# Substitutions in a nanobody against the endoribonuclease YbeY

The target was endoribonuclease YbeY from the Patescibacteria group, possibly a single domain of it: MNSLWEKLKNRVLGRKYDLSLFFLPEKEMRRLNSTYRKKDYPANVLSFPLSKTAGEILINSFYKRKVKASTYLFIHSLLHLKGLGHGKRMSETETRMLRAIYPERYEAIMKEFFVSE

The starting binder was a 118-residue nanobody: ELQLVESGGGLVQAGGSLTVSCAASGFTFSTSAMGWSRQAPGKERELVAYITARGVAVYEDTVKGRFTISRDNAKNTLYLQMNSLKPEDTAMYYCARLRFLGGSAIYWGQGTQVTVSG

Backbone model:
């Protein structure tokens, strides 16, 4: 995580966007999901807009070594910070972006998260 | 233009407490993730605590429960409260602004020395 993620961030949010990203343990992701989303399970990813030009992405450390899965979660989070909500536009945009990176695996990667959200 | 100035280090007895601080300038502090690293003689620099822009604090296992990282966005200042200090905590302590990838950090200060005796 690597120059690809920097290119994705710059494409979606722009070079001047101040992004913070951390991998956090499952217990912290559960605590934050309960506090901010009122859900009693560990989140896969949480995105927080801090200003028009700054945001923070927190990814469950379960995905730290799962490069394809964490890349999907990263793209998903970038689009949320850009202002897209869940829905068809989000799904089509993230599919297009993930397919460009993993043309053979993108469907399998996204299916992994279909039931956990 | 980015500047991080650490202060508050010193000599302290084992079991004692000390707070180090870091004055930051040259970037938007309130939306930046910040951390404290330390380097003991003959060892590599290690990140011992960090705090996200939202104020989520994370600690390395050897300091968890003894150290508290905090931030004052109005004063552009980062703090590390160190309690129950041990001789193995002796190190130069560095303030860091964290980059978004992989725990990378920017270190611009000279550090502040913490020495734990006894």
């Amino acid at each position: 995580m690597n120059s690809l993620w920097e290119k994705l961030k710059n494409r979606v949010l722009g070079r001047k966007y101040d992004l913070s990203l951390f991998f956090l343990p499952e217990k912290e992701m559960r605590r934050l999901n309960s506090t901010y989303r009122k859900k009693d399970y560990p989140a896969n990813v949480l995105s927080f807009p801090l200003s028009k030009t700054a945001g923070e992405i927190l990814i469950n450390s379960f995905y730290k070594r799962k490069v394809k899965a964490s890349t999907y979660l990263f793209i998903h989070s970038l689009l949320h910070l850009k202002g897209l909500g869940h829905g068809k536009r989000m799904s089509e945009t993230e599919t297009r972006m993930l397919r460009a990176i993993y043309p053979e695996r993108y469907e399998a990667i996204m299916k992994e998260f279909f039931v956990s959200e | 233009e980015l500047q991080l100035v650490e202060s508050g280090g010193g000599l302290v007895q084992a079991g004692g407490s000390l707070t180090v601080s870091c004055a930051a300038s040259g970037f938007t502090f309130s939306t930046s993730a910040m951390g404290w690293s330390r380097q003991a003689p003959g060892k590599e620099r290690e990140l011992v605590a960090y705090i996200t822009a939202r104020g989520v604090a994370v600690y390395e296992d050897t300091v968890k429960g003894r150290f508290t990282i905090s931030r004052d966005n109005a004063k552009n200042t980062l703090y590390l409260q160190m309690n129950s200090l041990k001789p193995e905590d002796t190190a130069m302590y560095y303030c860091a602004r964290l980059r978004f990838l992989g725990g990378s950090a920017i270190y611009w200060g000279q550090g502040t020395q913490v020495t734990v005796s006894g």

Numbering runs sequentially along each chain rather than by an antibody scheme. All structures and outcomes here were computed, and none was tested experimentally.

The site was a set of target strands flanked by helices. At its centre, target F22 was surrounded by binder A33 (CDR1), Y50 and T52 (CDR2), and L98 (CDR3). To one side, CDR2 hydrogen-bonded to target E56 and reached helical residues L32 and Y36. To the other, CDR3 paired binder R97 with target D18 and laid binder F100 and L101 against the target's N-terminal helix.

Each step modified the parent sequence, meaning the best design up to that point.

## Step 1: R54→S and V56→K

When R54→S and V56→K were made in CDR2, predicted binding went down. Binder R54 had hydrogen-bonded to target Y36 and lain against Y36, F48 and L50, while binder V56 touched target L32. The variant could not be placed reliably. Shortening one side chain and adding charge beside a leucine may each have cost nonpolar contact. The parent sequence was kept.

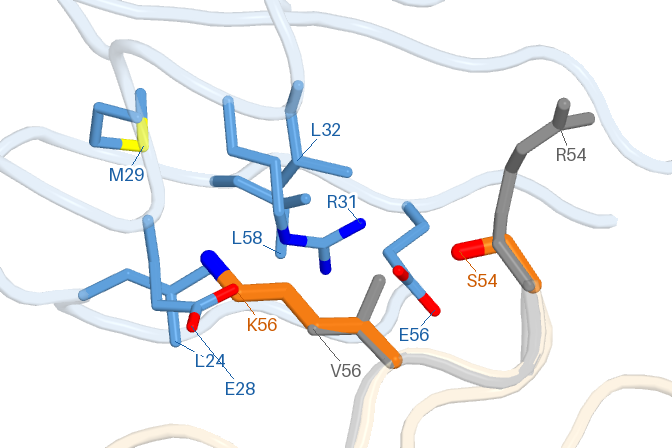
R54→S and V56→K overlaid on the parent's pose near target E28, L32 and E56, with old side chains gray, new ones orange and target residues blue. Dashes in these pictures mark polar contacts in a single prediction; the description keeps to bonds found in a majority of the models.

## Step 2: A33→F and F100→W

This step examined A33→F with F100→W, and modelled binding was diminished. Binder A33 had rested on target F22, and binder F100 had lain between helix residues E6 and K9 and strand residues L19 to L21 of the target. No dependable complex emerged. Either larger side chain might have crowded its site, and both were discarded.

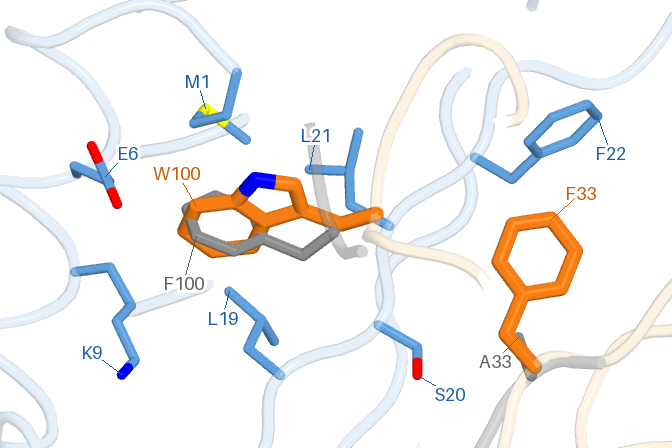
A33→F and F100→W, shown with target E6, K9, L21 and F22.

## Step 3: F100→Y

For F100→Y alone, the computed verdict was detrimental. Tyrosine adds only a hydroxyl to the ring that had contacted target L19 and L21. The variant's position was uncertain, but one plausible reading is that a polar tip was unwelcome among these leucines. The binder kept F100.

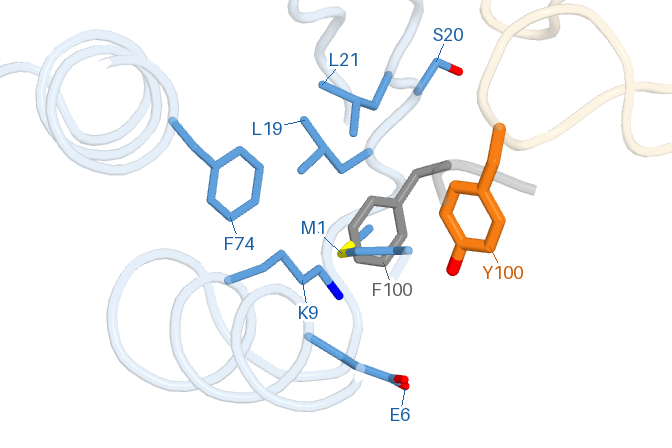
F100→Y among target E6, K9, L19, L21 and F74.

## Step 4: S32→N

Judged against the parent sequence, S32→N in CDR1 gave weaker predicted binding. Binder S32 had only grazed target D18 and S20, and the variant had no trustworthy placement, so the contacts did not explain the loss. Serine stayed.

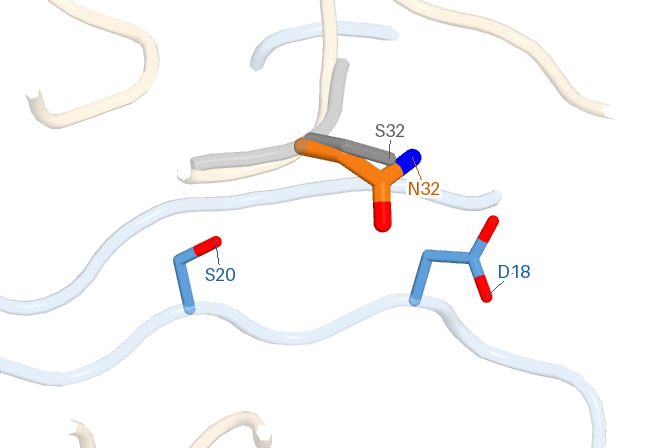
S32→N beside target D18 and S20.

## Step 5: T52→Y and F100→W

With T52→Y and F100→W in the binder, expected binding fell. Binder T52 had both touched target F22 and hydrogen-bonded to E56, jobs suited to a small side chain bearing a methyl and a hydroxyl. Tyrosine would carry its hydroxyl much farther out. However, the new contacts were unresolved, and W100 could equally have been responsible. Neither was retained.

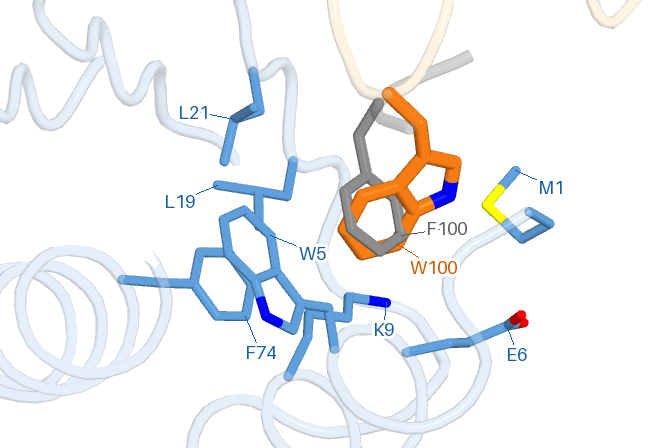
The F100→W substitution of this pair, with target W5, L19, L21 and F74.

## Step 6: T31→S and F100→Y

Here T31→S was examined alongside F100→Y, and the pair reduced predicted binding. Serine lacks a methyl group that may have helped binder T31 sit against target L50 and A54. The variant yielded no clear binding mode, and because F100→Y had already lost alone, the effect of S31 remained unknown. The parent sequence stood.

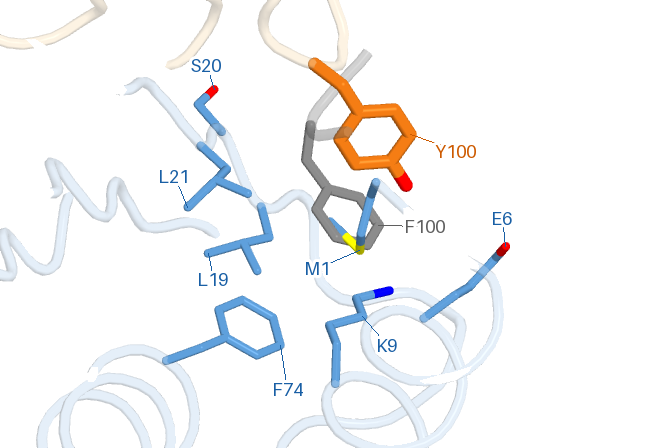
The F100→Y substitution of this pair, near target K9, L19 and L21.

## Step 7: T31→S and F100→L

The variant carrying T31→S and F100→L was assessed as detrimental to modelled binding. Leucine kept binder position 100 hydrophobic but gave up the flat ring between the target's helix and strand. Shape may therefore have mattered, although an unsettled pose and the accompanying change at binder T31 left that unproven. Both were dropped.

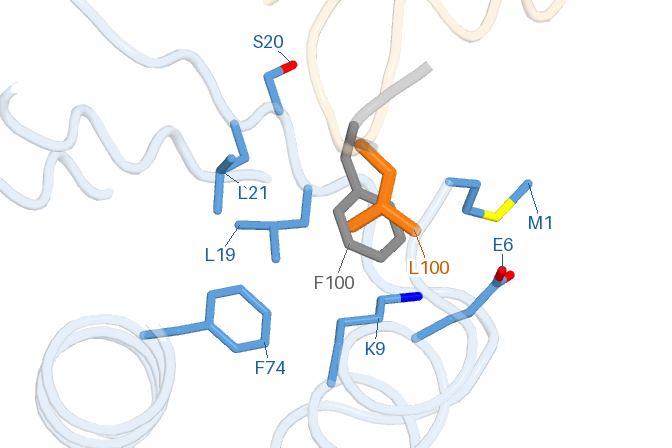
F100→L with target E6, L19, L21 and F74.

## Step 8: R99→G

Compared with the parent sequence, R99→G in CDR3 conferred improved predicted binding. Binder R99 had made no lasting contact, and G99 merely brushed target L19 and S20. The larger changes were in its neighbours. Binder F100 and G102 gained backbone-to-backbone hydrogen bonds with target L21, and binder L101 traded contact with target W5 for L21.

Glycine allows backbone angles that other residues disfavor, so it probably let the loop settle along the target strand. A residue can thus shape an interface while hardly touching it. G99 entered the parent sequence.

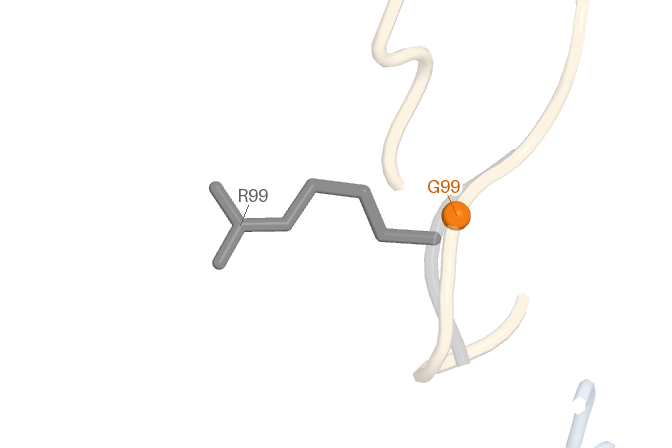
R99→G, with no target residue near enough to be drawn.

## Step 9: V56→I and R97→F

Making V56→I and R97→F sent predicted binding sharply down. Binder V56 had been touching target L24 and L32, and binder R97 had formed the salt bridge to target D18. No reliable pose was found. Phenylalanine cannot pair with a carboxylate, which made it the likelier culprit, though the conservative isoleucine was not tested separately. Neither went forward.

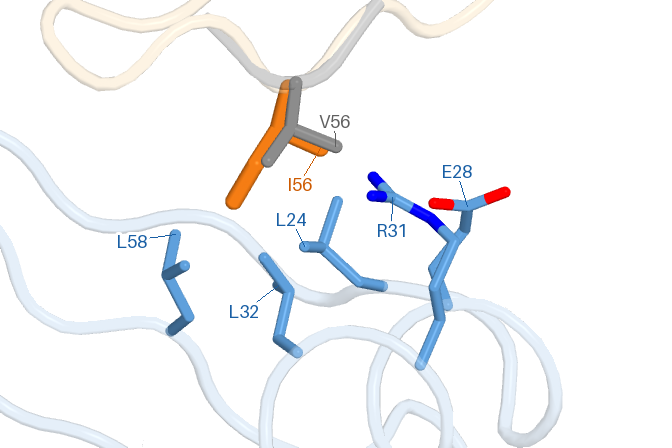
V56→I overlaid on the parent's pose, with target L24, E28 and L32.

## Step 10: A53→H and V56→Y

Next came A53→H with V56→Y, which greatly diminished computed binding. Binder A53 had sat against target L50 while its backbone hydrogen-bonded to target E56, and binder V56 had met target L24 and L32. Rings in place of these compact residues might have pushed CDR2 away, but the variant's geometry was too uncertain to tell. The parent sequence was unchanged.

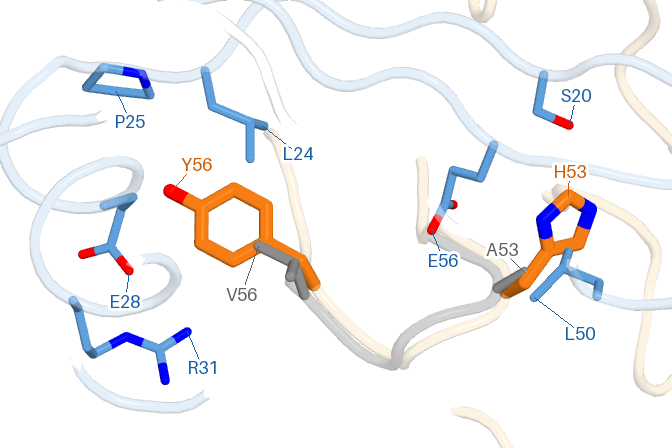
A53→H and V56→Y near target L24, E28, L50 and E56.

## Step 11: V56→Y and L101→R

The predicted verdict on V56→Y with L101→R was strongly detrimental. Binder L101 had contacted target N2 and L21, so arginine brought charge to a partly nonpolar spot, while tyrosine again added bulk near target L24 and L32. Without a credible complex, neither could be singled out, and both were set aside.

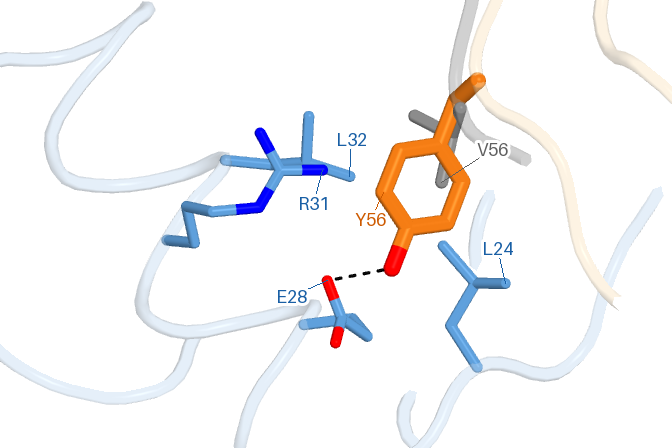
V56→Y beside target L24, E28, R31 and L32.

## Step 12: R54→M and A105→G

Relative to the parent sequence, R54→M with A105→G conferred greatly improved predicted binding. Binder M54 lost arginine's hydrogen bond to target Y36 but still lay against Y36 and F48 and kept its backbone bond to E56. Binder V56 gained contact with target E28, while binder A53 left target L50 and binder L101 left target L21.

Methionine's flexible, uncharged chain plausibly suited the aromatic patch. Binder position 105 made no steady contact before or after, yet glycine there could have altered CDR3, so the credit belonged to the pair. Both were carried forward.

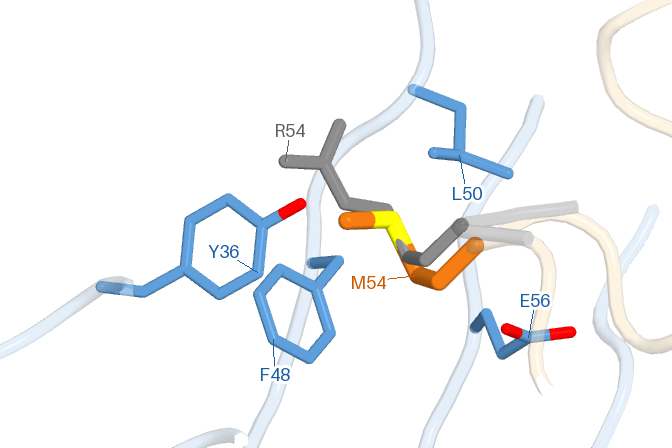
R54→M with target Y36, F48, L50 and E56.

## Step 13: M54→R and I106→L

Once M54→R and I106→L were introduced, modelled binding dropped steeply. Binder M54 had been resting on target Y36 and F48, whereas binder I106 had no persistent partner. The variant lacked a well-defined pose. The result fitted a preference for methionine over arginine, but L106 kept this from being a clean reversal. The parent sequence was retained.

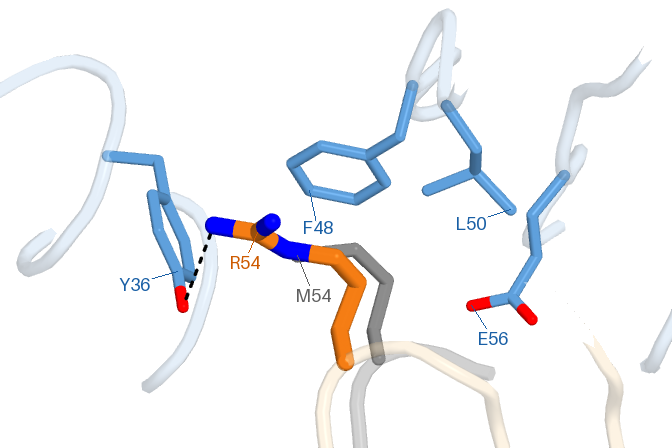
M54→R with target Y36, F48, L50 and E56.

## Step 14: A53→N

A53→N was examined alone, and it diminished predicted binding. Binder N53 kept the backbone bond to target E56, added hydrogen bonds to S20 and E56, and pressed against L50 and E56. Binder M54 also reached target L58.

These added contacts did not account for the loss. Perhaps stripping water from the amide cost more than its new bonds repaid, a reminder that a busier interface need not be a better one. Alanine stayed.

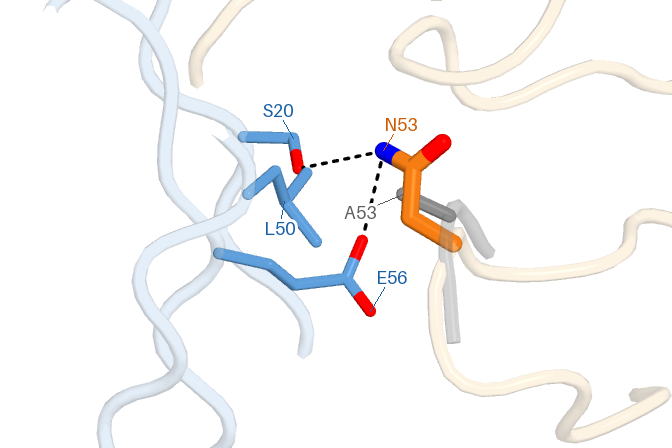
A53→N among target S20, L50 and E56.

## Step 15: V58→I and I106→T

For V58→I with I106→T, the computed verdict was beneficial. Binder V58 had only skimmed target L24, and isoleucine, one carbon larger, made firm contact with it. Binder position 106 had no steady target contact in either form. Better hydrophobic packing was the visible explanation, although a contribution from T106 could not be excluded. Both joined the parent sequence.

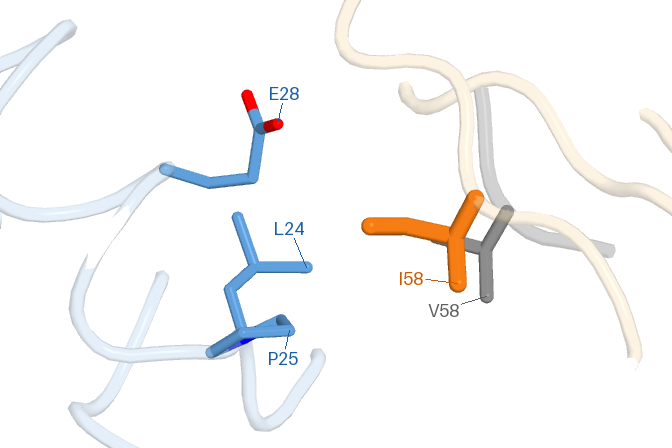
V58→I beside target L24, P25 and E28.

## Step 16: A53→L and F100→R

Set against the parent sequence, A53→L with F100→R gave much weaker predicted binding. By then binder F100 sat among target W5, E6, L19, L21 and F74, a largely hydrophobic pocket where a buried charge would probably be costly. Leucine might also have crowded the backbone bond from binder position 53 to target E56. The variant's contacts could not be established, and both substitutions were rejected.

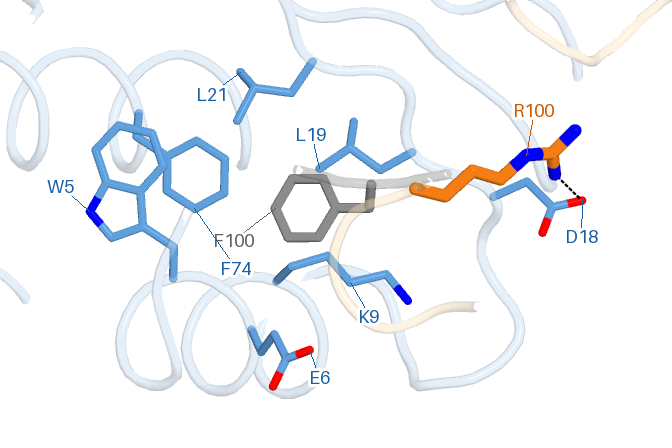
F100→R with target W5, E6, L19, L21 and F74.

## The resulting design

The best design overall carried R54→M, V58→I, R99→G, A105→G and I106→T. It was predicted to bind far better than the start, and its interface was modelled with confidence.

Its sequence was: ELQLVESGGGLVQAGGSLTVSCAASGFTFSTSAMGWSRQAPGKERELVAYITAMGVAIYEDTVKGRFTISRDNAKNTLYLQMNSLKPEDTAMYYCARLGFLGGSGTYWGQGTQVTVSG

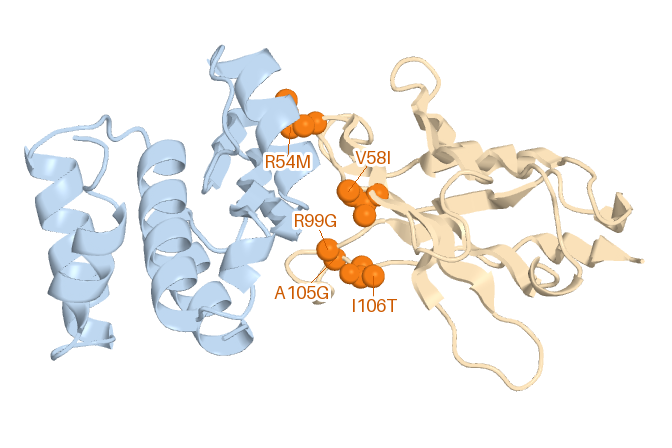
The whole final complex, with the target pale blue, the binder pale orange and side chains that differ from the start as orange spheres.

## What this target wants from a binder

The predictions favored a mostly nonpolar interface with a few polar anchors. Binder A33, Y50, T52 and L98 enclosed target F22, and binder T31 covered target L50 and A54. Target E56 was held by binder T52 and the backbone of A53 and M54, and target D18 by the positive charge of binder R97.

In CDR2, the favored arrangement was a small residue at 53, methionine at 54 against target Y36 and F48, and branched aliphatic residues at 56 and 58 against target L24. In CDR3, it was phenylalanine at 100 in the pocket between helix and strand, leucine at 101 against target N2 and W5, and glycine at 99, probably for backbone freedom.

Single substitutions argued against binder Y100, N32 and N53. With less certainty, because they came from paired substitutions, the predictions also discouraged bulky residues at binder positions 33, 52, 53 and 56, positive charge at 54, 56, 100 and 101, tryptophan or leucine at 100, and loss of the R97 salt bridge.